Interviewer: A phenylalanine sits on a helix of our target, a type II toxin-antitoxin system HicB family antitoxin from Rubrobacter, possibly one domain of it.

The target sequence: MEKRSETMRRFAVAIHPDPEDGGFVASIPSLPGVYGQGETEEEALEDVKAALEFTLESMAERGEELPAGDEIVRELAV

The starting minibinder: PSEKERREKALEIAKELVEEYSDEIEEAKRKGKRLALRKLFYAILPEAIRELDLEEMMAFIEILAEEIGPEFFSKTSIEIFHTTVRGLFERASR

Backbone model:
Amino acid sequence: MEKRSETMRRFAVAIHPDPEDGGFVASIPSLPGVYGQGETEEEALEDVKAALEFTLESMAERGEELPAGDEIVRELAV
Amino acid sequence: PSEKERREKALEIAKELVEEYSDEIEEAKRKGKRLALRKLFYAILPEAIRELDLEEMMAFIEILAEEIGPEFFSKTSIEIFHTTVRGLFERASR
């Protein structure tokens, strides 16, 4: 029987076009300094995930408290 | 240590790690897979962090990209590595 992990962290990701190099840049608004980039939105998402995993693993190795993650994200259309 | 000494140390570590990951790097380069190279970069960074301080790491990032092949890394991709590592060090100091 598979169990859902209580330690799974969820982070909201913002993705936008990169005006300087083309493609896309991804960021995590709740964790400043963690970014990714890619030629597609999907690649940028994979890249920011790699950056996030590196950051969390490095924080854990250094004995730092890990962020809990985002619980609620909403979009507003204007 | 001087900026030159920091850069020399970063170069030594970068050459060691490029050699260690040479098969993976060359395969990713042959296939033109920039995302794979970035994932390798993130696999390498923790090993370098064990040897280098923040300023040495800033130089290391540029040197590693040069050793792998600068044509595979955009300006934005290098800035992201810099920002990610600097954030890690600054967060730890708080």

How does the binder meet that ring?

Designer: Its second and fourth helices surround the ring, Phe54, and also reach the target's strands and an acidic loop. Every structure and outcome here is computed, not measured, with each change judged from the predicted interface.

Interviewer: The starting binder is our incumbent. What about mutating its leucine 45 to valine and alanine 92 to glycine?

Designer: The calculation strongly disfavors this variant. Leu45 lies against the target's Phe54 and Ala92 against its Arg62, but afterward no reliable arrangement emerges. Both mutations shrink a side chain and suit a helix less well, so either could be responsible.

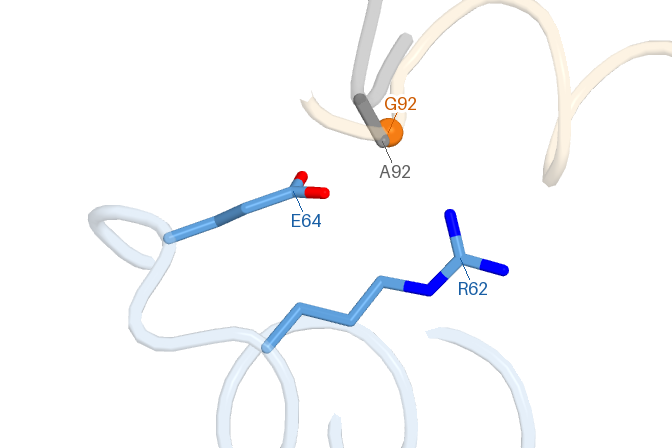
Alanine 92 to glycine near the target's Arg62 and Glu64, with the old side chain gray, the new orange and target residues blue. In every panel, a dashed line is a polar contact in that particular model; some don't hold up in repeat predictions, and the text doesn't count them.

Interviewer: Leucine 88 to tyrosine, with arginine 91 to tyrosine?

Designer: That pair is disfavored. Tyr88 hydrogen bonds to the target's Arg62 and keeps its Ser58, but gives up Leu88's contact with Phe54. Position 91 only grazes the target either way. Two bulky rings may fit poorly here, though the contacts don't settle it.

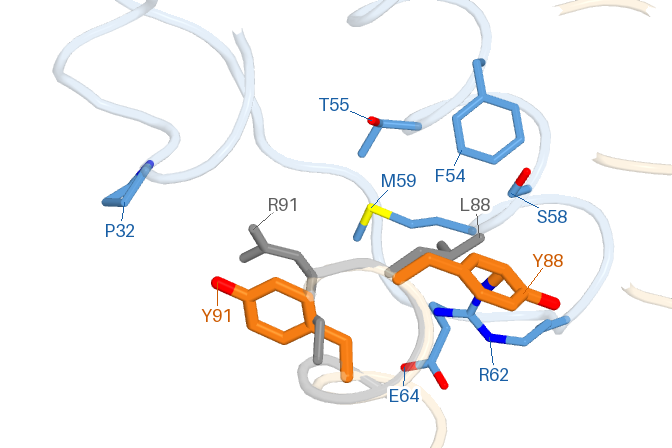
Leucine 88 and arginine 91 to tyrosine, with target residues including Phe54, Ser58, Arg62 and Glu64.

Interviewer: Leucine 35 to aspartate and tyrosine 42 to tryptophan?

Designer: The calculation is indifferent, so the incumbent stays. Trp42 keeps the tyrosine's contacts with the target's Ala50, Ala51 and Phe54, and adds a hydrogen bond to its Asp47. Asp35 loses the leucine's packing on the target's Glu46 and Asp47 and brings negative charge near its Glu43. A gain and a loss may cancel.

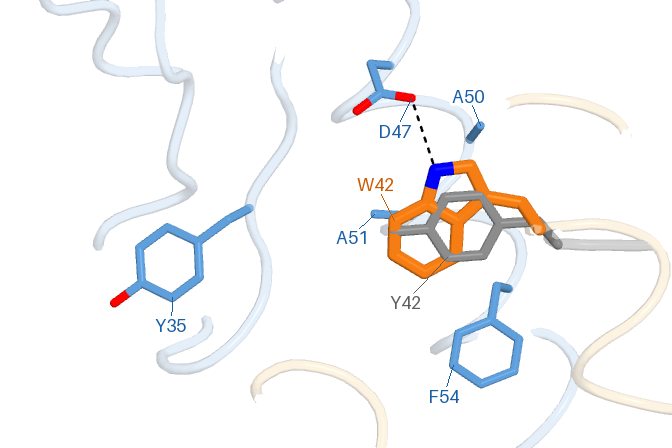
Tyrosine 42 to tryptophan beside the target's Asp47, Ala50, Ala51 and Phe54.

Interviewer: Arginine 38 to glutamine, plus lysine 75 to glutamate?

Designer: This one is disfavored, and its placement becomes uncertain. Arg38 forms a salt bridge with the target's Asp47, which neutral glutamine cannot. Lys75 brushes the target's Glu20 and Asp21, which could repel a glutamate. Both mutations remove positive charge facing an acidic surface, a plausible cause.

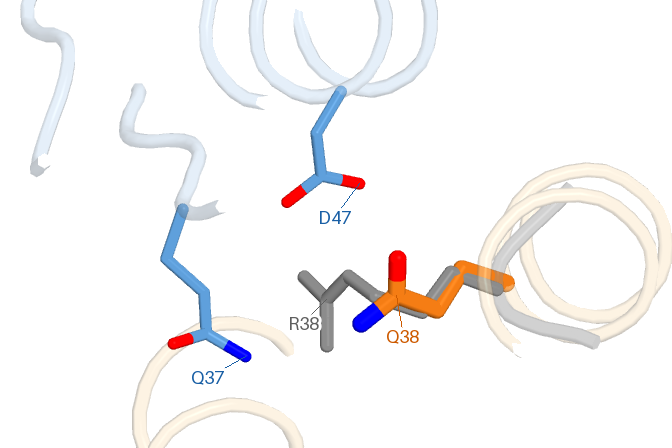
Arginine 38 to glutamine near the target's Gln37 and Asp47.

Interviewer: What happens with tyrosine 42 to isoleucine and leucine 88 to glutamate?

Designer: They are heavily disfavored, leaving no dependable model of the complex. Both original residues touch the target's Phe54. Isoleucine probably cannot cover the flat patch beside it as an aromatic ring does, and glutamate puts a charge near the target's own ring.

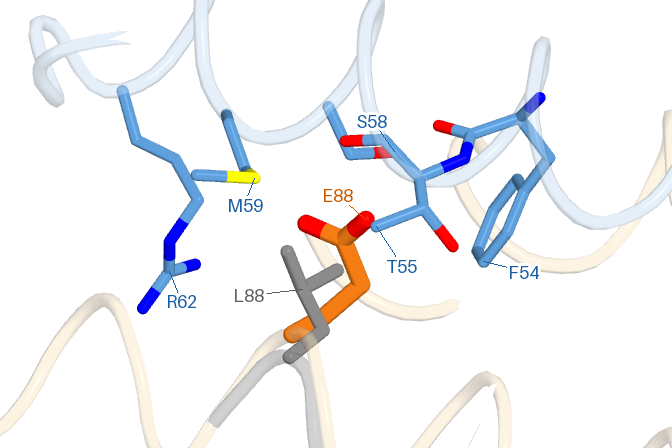
Leucine 88 to glutamate, overlaid on the earlier design's pose, near the target's Phe54, Ser58 and Arg62.

Interviewer: Threonine 76 to arginine, with leucine 88 to histidine?

Designer: The calculation favors this variant, which becomes the incumbent. Thr76 hydrogen bonds to the target's Asp18 and Asp21. Arg76 makes salt bridges to its Asp18 and Glu20, keeps a backbone hydrogen bond to Asp21, and lies along Val25 and Gln37. His88 leaves the target's Phe54 but hydrogen bonds to its Ser58 and Arg62. Both seem suited to their polar surroundings, and they share the credit.

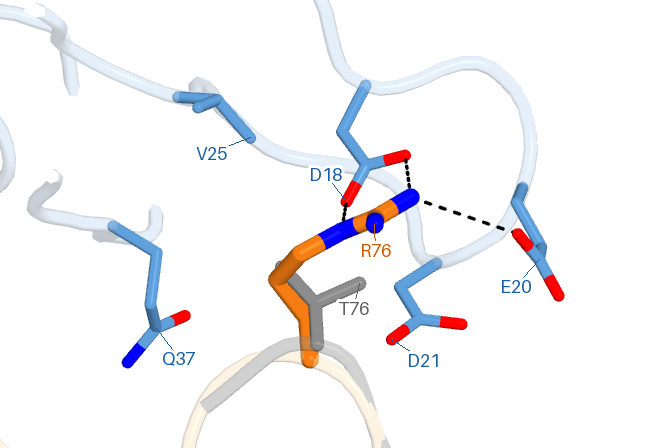
Threonine 76 to arginine among the target's Asp18, Glu20, Asp21, Val25 and Gln37.

Interviewer: Leucine 45 to glutamate and lysine 75 to glutamine?

Designer: Sharply disfavored, with no trustworthy pose. Glutamate replaces a hydrophobic neighbor of the target's Phe54 with a charge, which is probably costly to bury. The other mutation removes a positive charge near the target's Glu20 and Asp21, although that contact is faint.

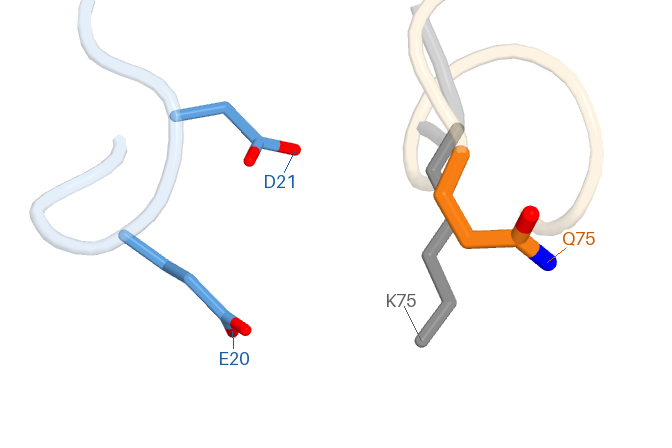
Lysine 75 to glutamine near the target's Glu20 and Asp21.

Interviewer: Leucine 35 to valine, together with arginine 76 to glutamate?

Designer: The calculation disfavors them by a wide margin and cannot place the binder with confidence. Glu76 would face the target's Asp18, Glu20 and Asp21, likely turning attraction into repulsion. The shorter Val35 may also lose packing on the target's Glu46 and Asp47.

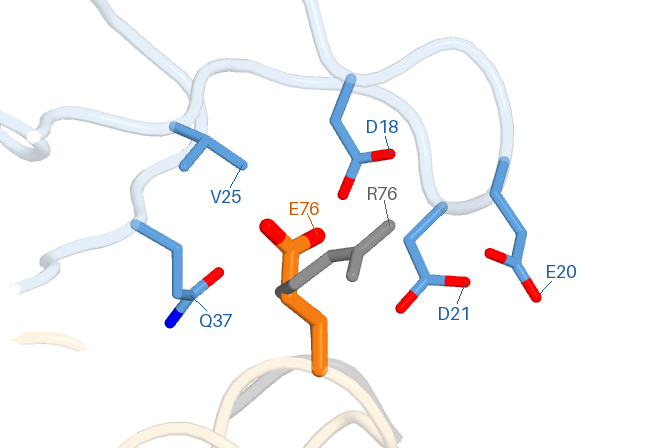
Arginine 76 to glutamate, overlaid on the earlier design's pose, by the target's Asp18, Glu20 and Asp21.

Interviewer: Proline 46 to leucine and alanine 65 to valine?

Designer: These are favored, and both enter the incumbent. Pro46 touches only the target's Phe54, while Leu46 also reaches its Glu57 and Ser58. Replacing proline may steady the helix too. Position 65 makes no lasting target contact with either residue, so leucine is the likelier contributor, though it is not isolated.

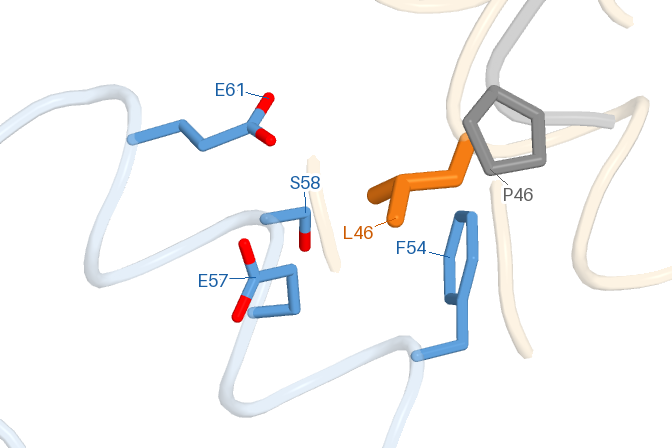
Proline 46 to leucine beside the target's Phe54, Glu57, Ser58 and Glu61.

Interviewer: Proline 1 to serine and threonine 84 to valine?

Designer: The calculation favors this pair, giving a new incumbent. Position 1 has no steady hold on the target before or after, and both threonine and valine at 84 rest on the target's Phe54. The contacts alone don't explain the gain, but swapping a hydroxyl for a methyl plausibly suits the nonpolar ring.

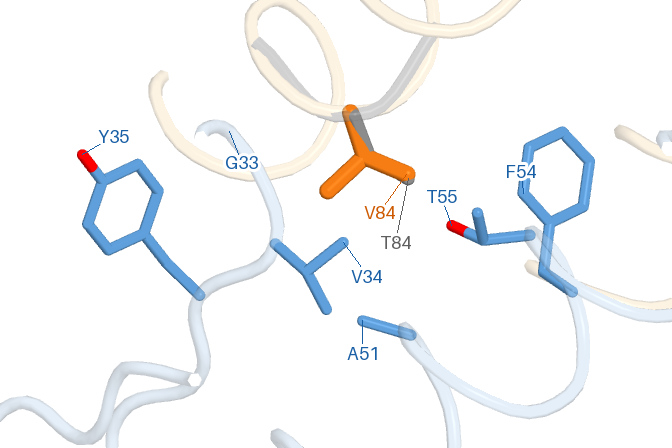
Threonine 84 to valine near the target's Tyr35, Ala51, Phe54 and Thr55.

Interviewer: Phenylalanine 81 to isoleucine, with histidine 88 to valine?

Designer: That is roughly neutral, and is not carried forward. Val88 trades histidine's hydrogen bonds for added packing on the target's Phe54 and Thr55, still touching its Ser58 and Arg62. Position 81 makes no persistent target contact. Apparently position 88 can work through either polar or nonpolar contacts.

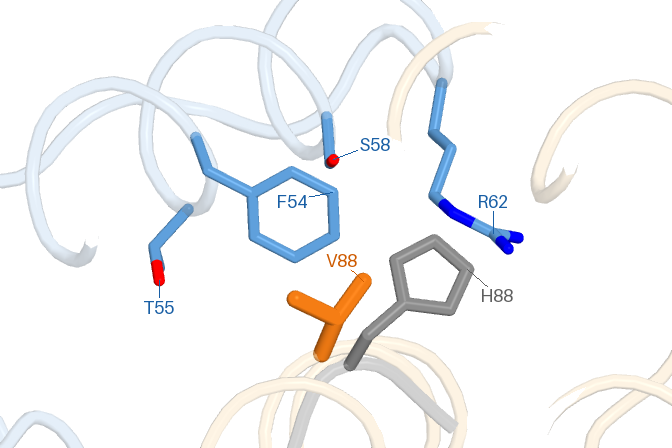
Histidine 88 to valine beside the target's Phe54, Thr55, Ser58 and Arg62.

Interviewer: Isoleucine 49 to phenylalanine and arginine 76 to alanine?

Designer: The variant is strongly disfavored. In the incumbent, Arg76 forms salt bridges with the target's Asp18, Glu20 and Asp21, whereas Ala76 keeps no steady contact. Phe49 exchanges a faint touch on the target's Phe54 for packing on its Ser58. The lost salt bridges seem the likelier cause.

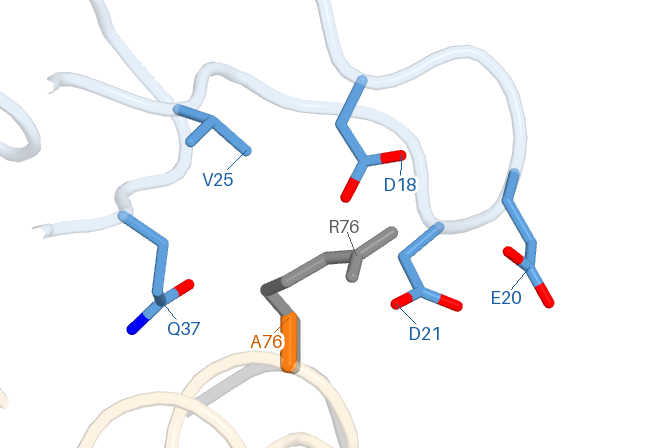
Arginine 76 to alanine near the target's Asp18, Glu20, Asp21, Val25 and Gln37.

Interviewer: Arginine 76 to proline and serine 77 to aspartate?

Designer: The calculation disfavors them. Pro76 still leans on the target's Asp21, but has neither the charge for salt bridges nor the backbone NH for a hydrogen bond. Asp77 hydrogen bonds to the target's Gln37, where serine merely packs, which apparently does not compensate.

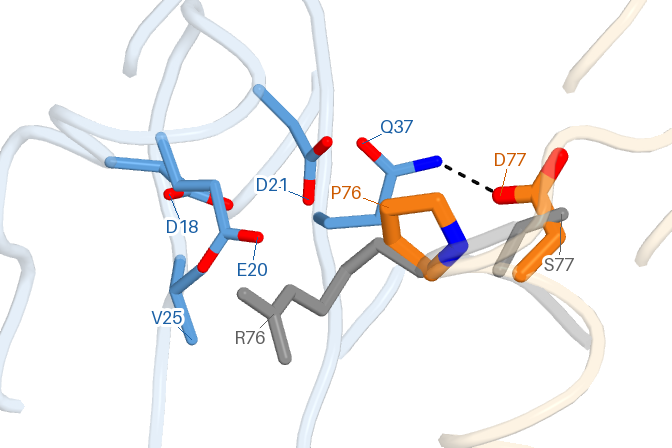
Arginine 76 to proline and serine 77 to aspartate, by the target's Asp18, Glu20, Asp21 and Gln37.

Interviewer: Tyrosine 42 to valine, plus arginine 76 to histidine?

Designer: Heavily disfavored, and the binder shifts. Val42 loses the target's Ala50, Ala51 and Phe54, while His76, shorter than arginine and mostly neutral, only skims the acidic loop. The binder's Arg34 and Arg38 pair with that region instead, but these new salt bridges don't rescue the variant.

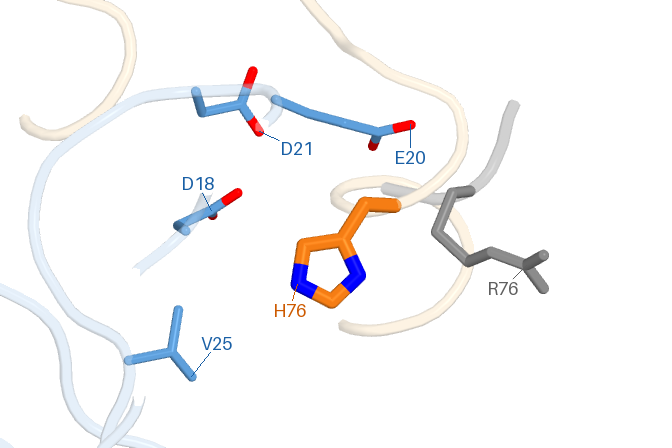
Arginine 76 to histidine, with the old binder overlaid on the new pose, near the target's Asp18, Glu20, Asp21 and Val25.

Interviewer: Leucine 45 to valine and isoleucine 80 to threonine?

Designer: By the calculation, they are strongly disfavored. Ile80 lies across the target's strand at Tyr35, Gly36 and Gln37, and the smaller, polar Thr80 keeps only Tyr35. Glycine leaves exposed backbone that a larger hydrophobic side chain can cover. Val45 still reaches the target's Phe54, but appears in another poor variant, so it may share the blame.

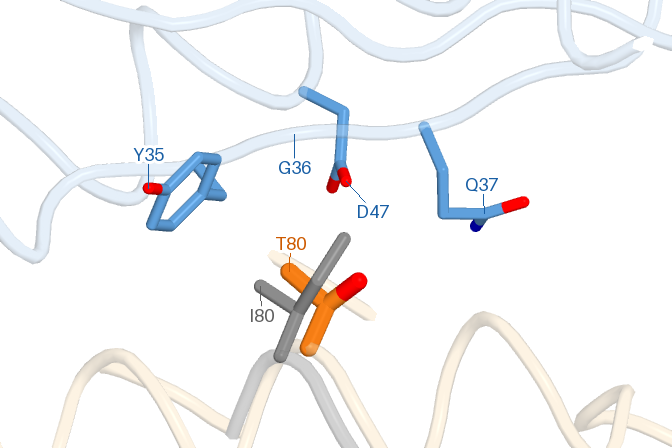
Isoleucine 80 to threonine over the target's Tyr35, Gly36 and Gln37.

Interviewer: Leucine 45 to methionine and isoleucine 49 to alanine?

Designer: This variant is disfavored. Met45 only brushes the target's Phe54, where leucine packs against it, and Ala49 loses isoleucine's light touch on the ring. That side of the ring probably ends up less well covered, despite new contacts from the binder's fourth helix.

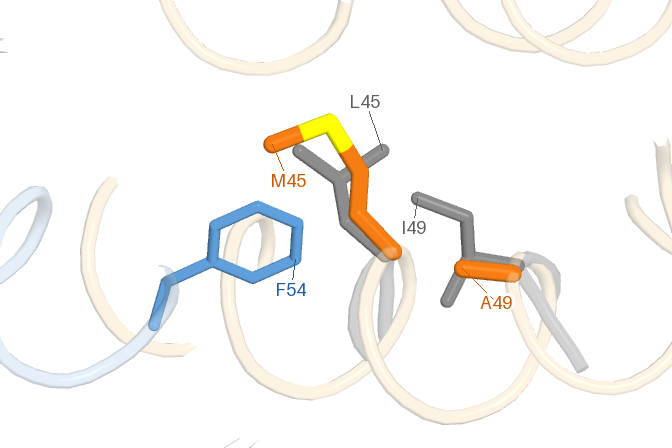
Leucine 45 to methionine and isoleucine 49 to alanine around the target's Phe54.

Interviewer: Which design comes out best overall?

Designer: The incumbent carrying Ser1, Leu46, Val65, Arg76, Val84 and His88. It is strongly favored over the start, with a confidently predicted interface.

Its sequence: SSEKERREKALEIAKELVEEYSDEIEEAKRKGKRLALRKLFYAILLEAIRELDLEEMMAFIEILVEEIGPEFFSKRSIEIFHTVVRGHFERASR

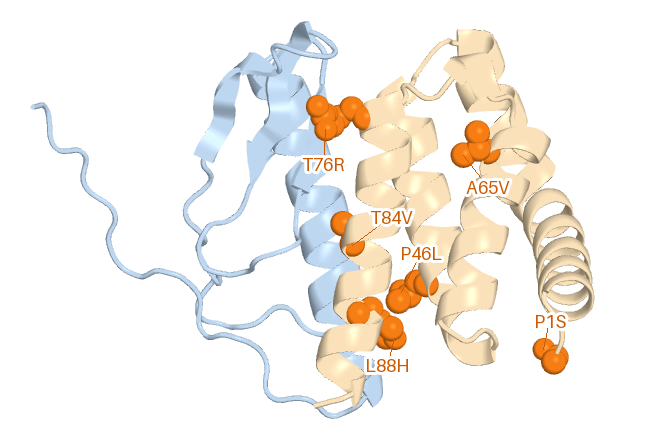
The final complex, with the target pale blue, the binder pale orange and side chains differing from the start as orange spheres.

Interviewer: What does this target want from a binder?

Designer: With the caution that mutations come in pairs, the predictions favor a nonpolar collar around the target's Phe54: an aromatic ring at binder position 42, leucines at 45 and 46, and valine at 84. The binder's Ile80 covers the neighboring strand, and histidine or valine serves at 88.

Around that core they favor positive charge. The binder's Arg76 meets the target's Asp18, Glu20 and Asp21, its Arg38 meets Asp47, and its Arg50 meets Glu61. They argue against shrinking the side chains at binder positions 42, 45 and 80, placing glutamate beside the target's Phe54, or removing positive charge opposite its acidic patches.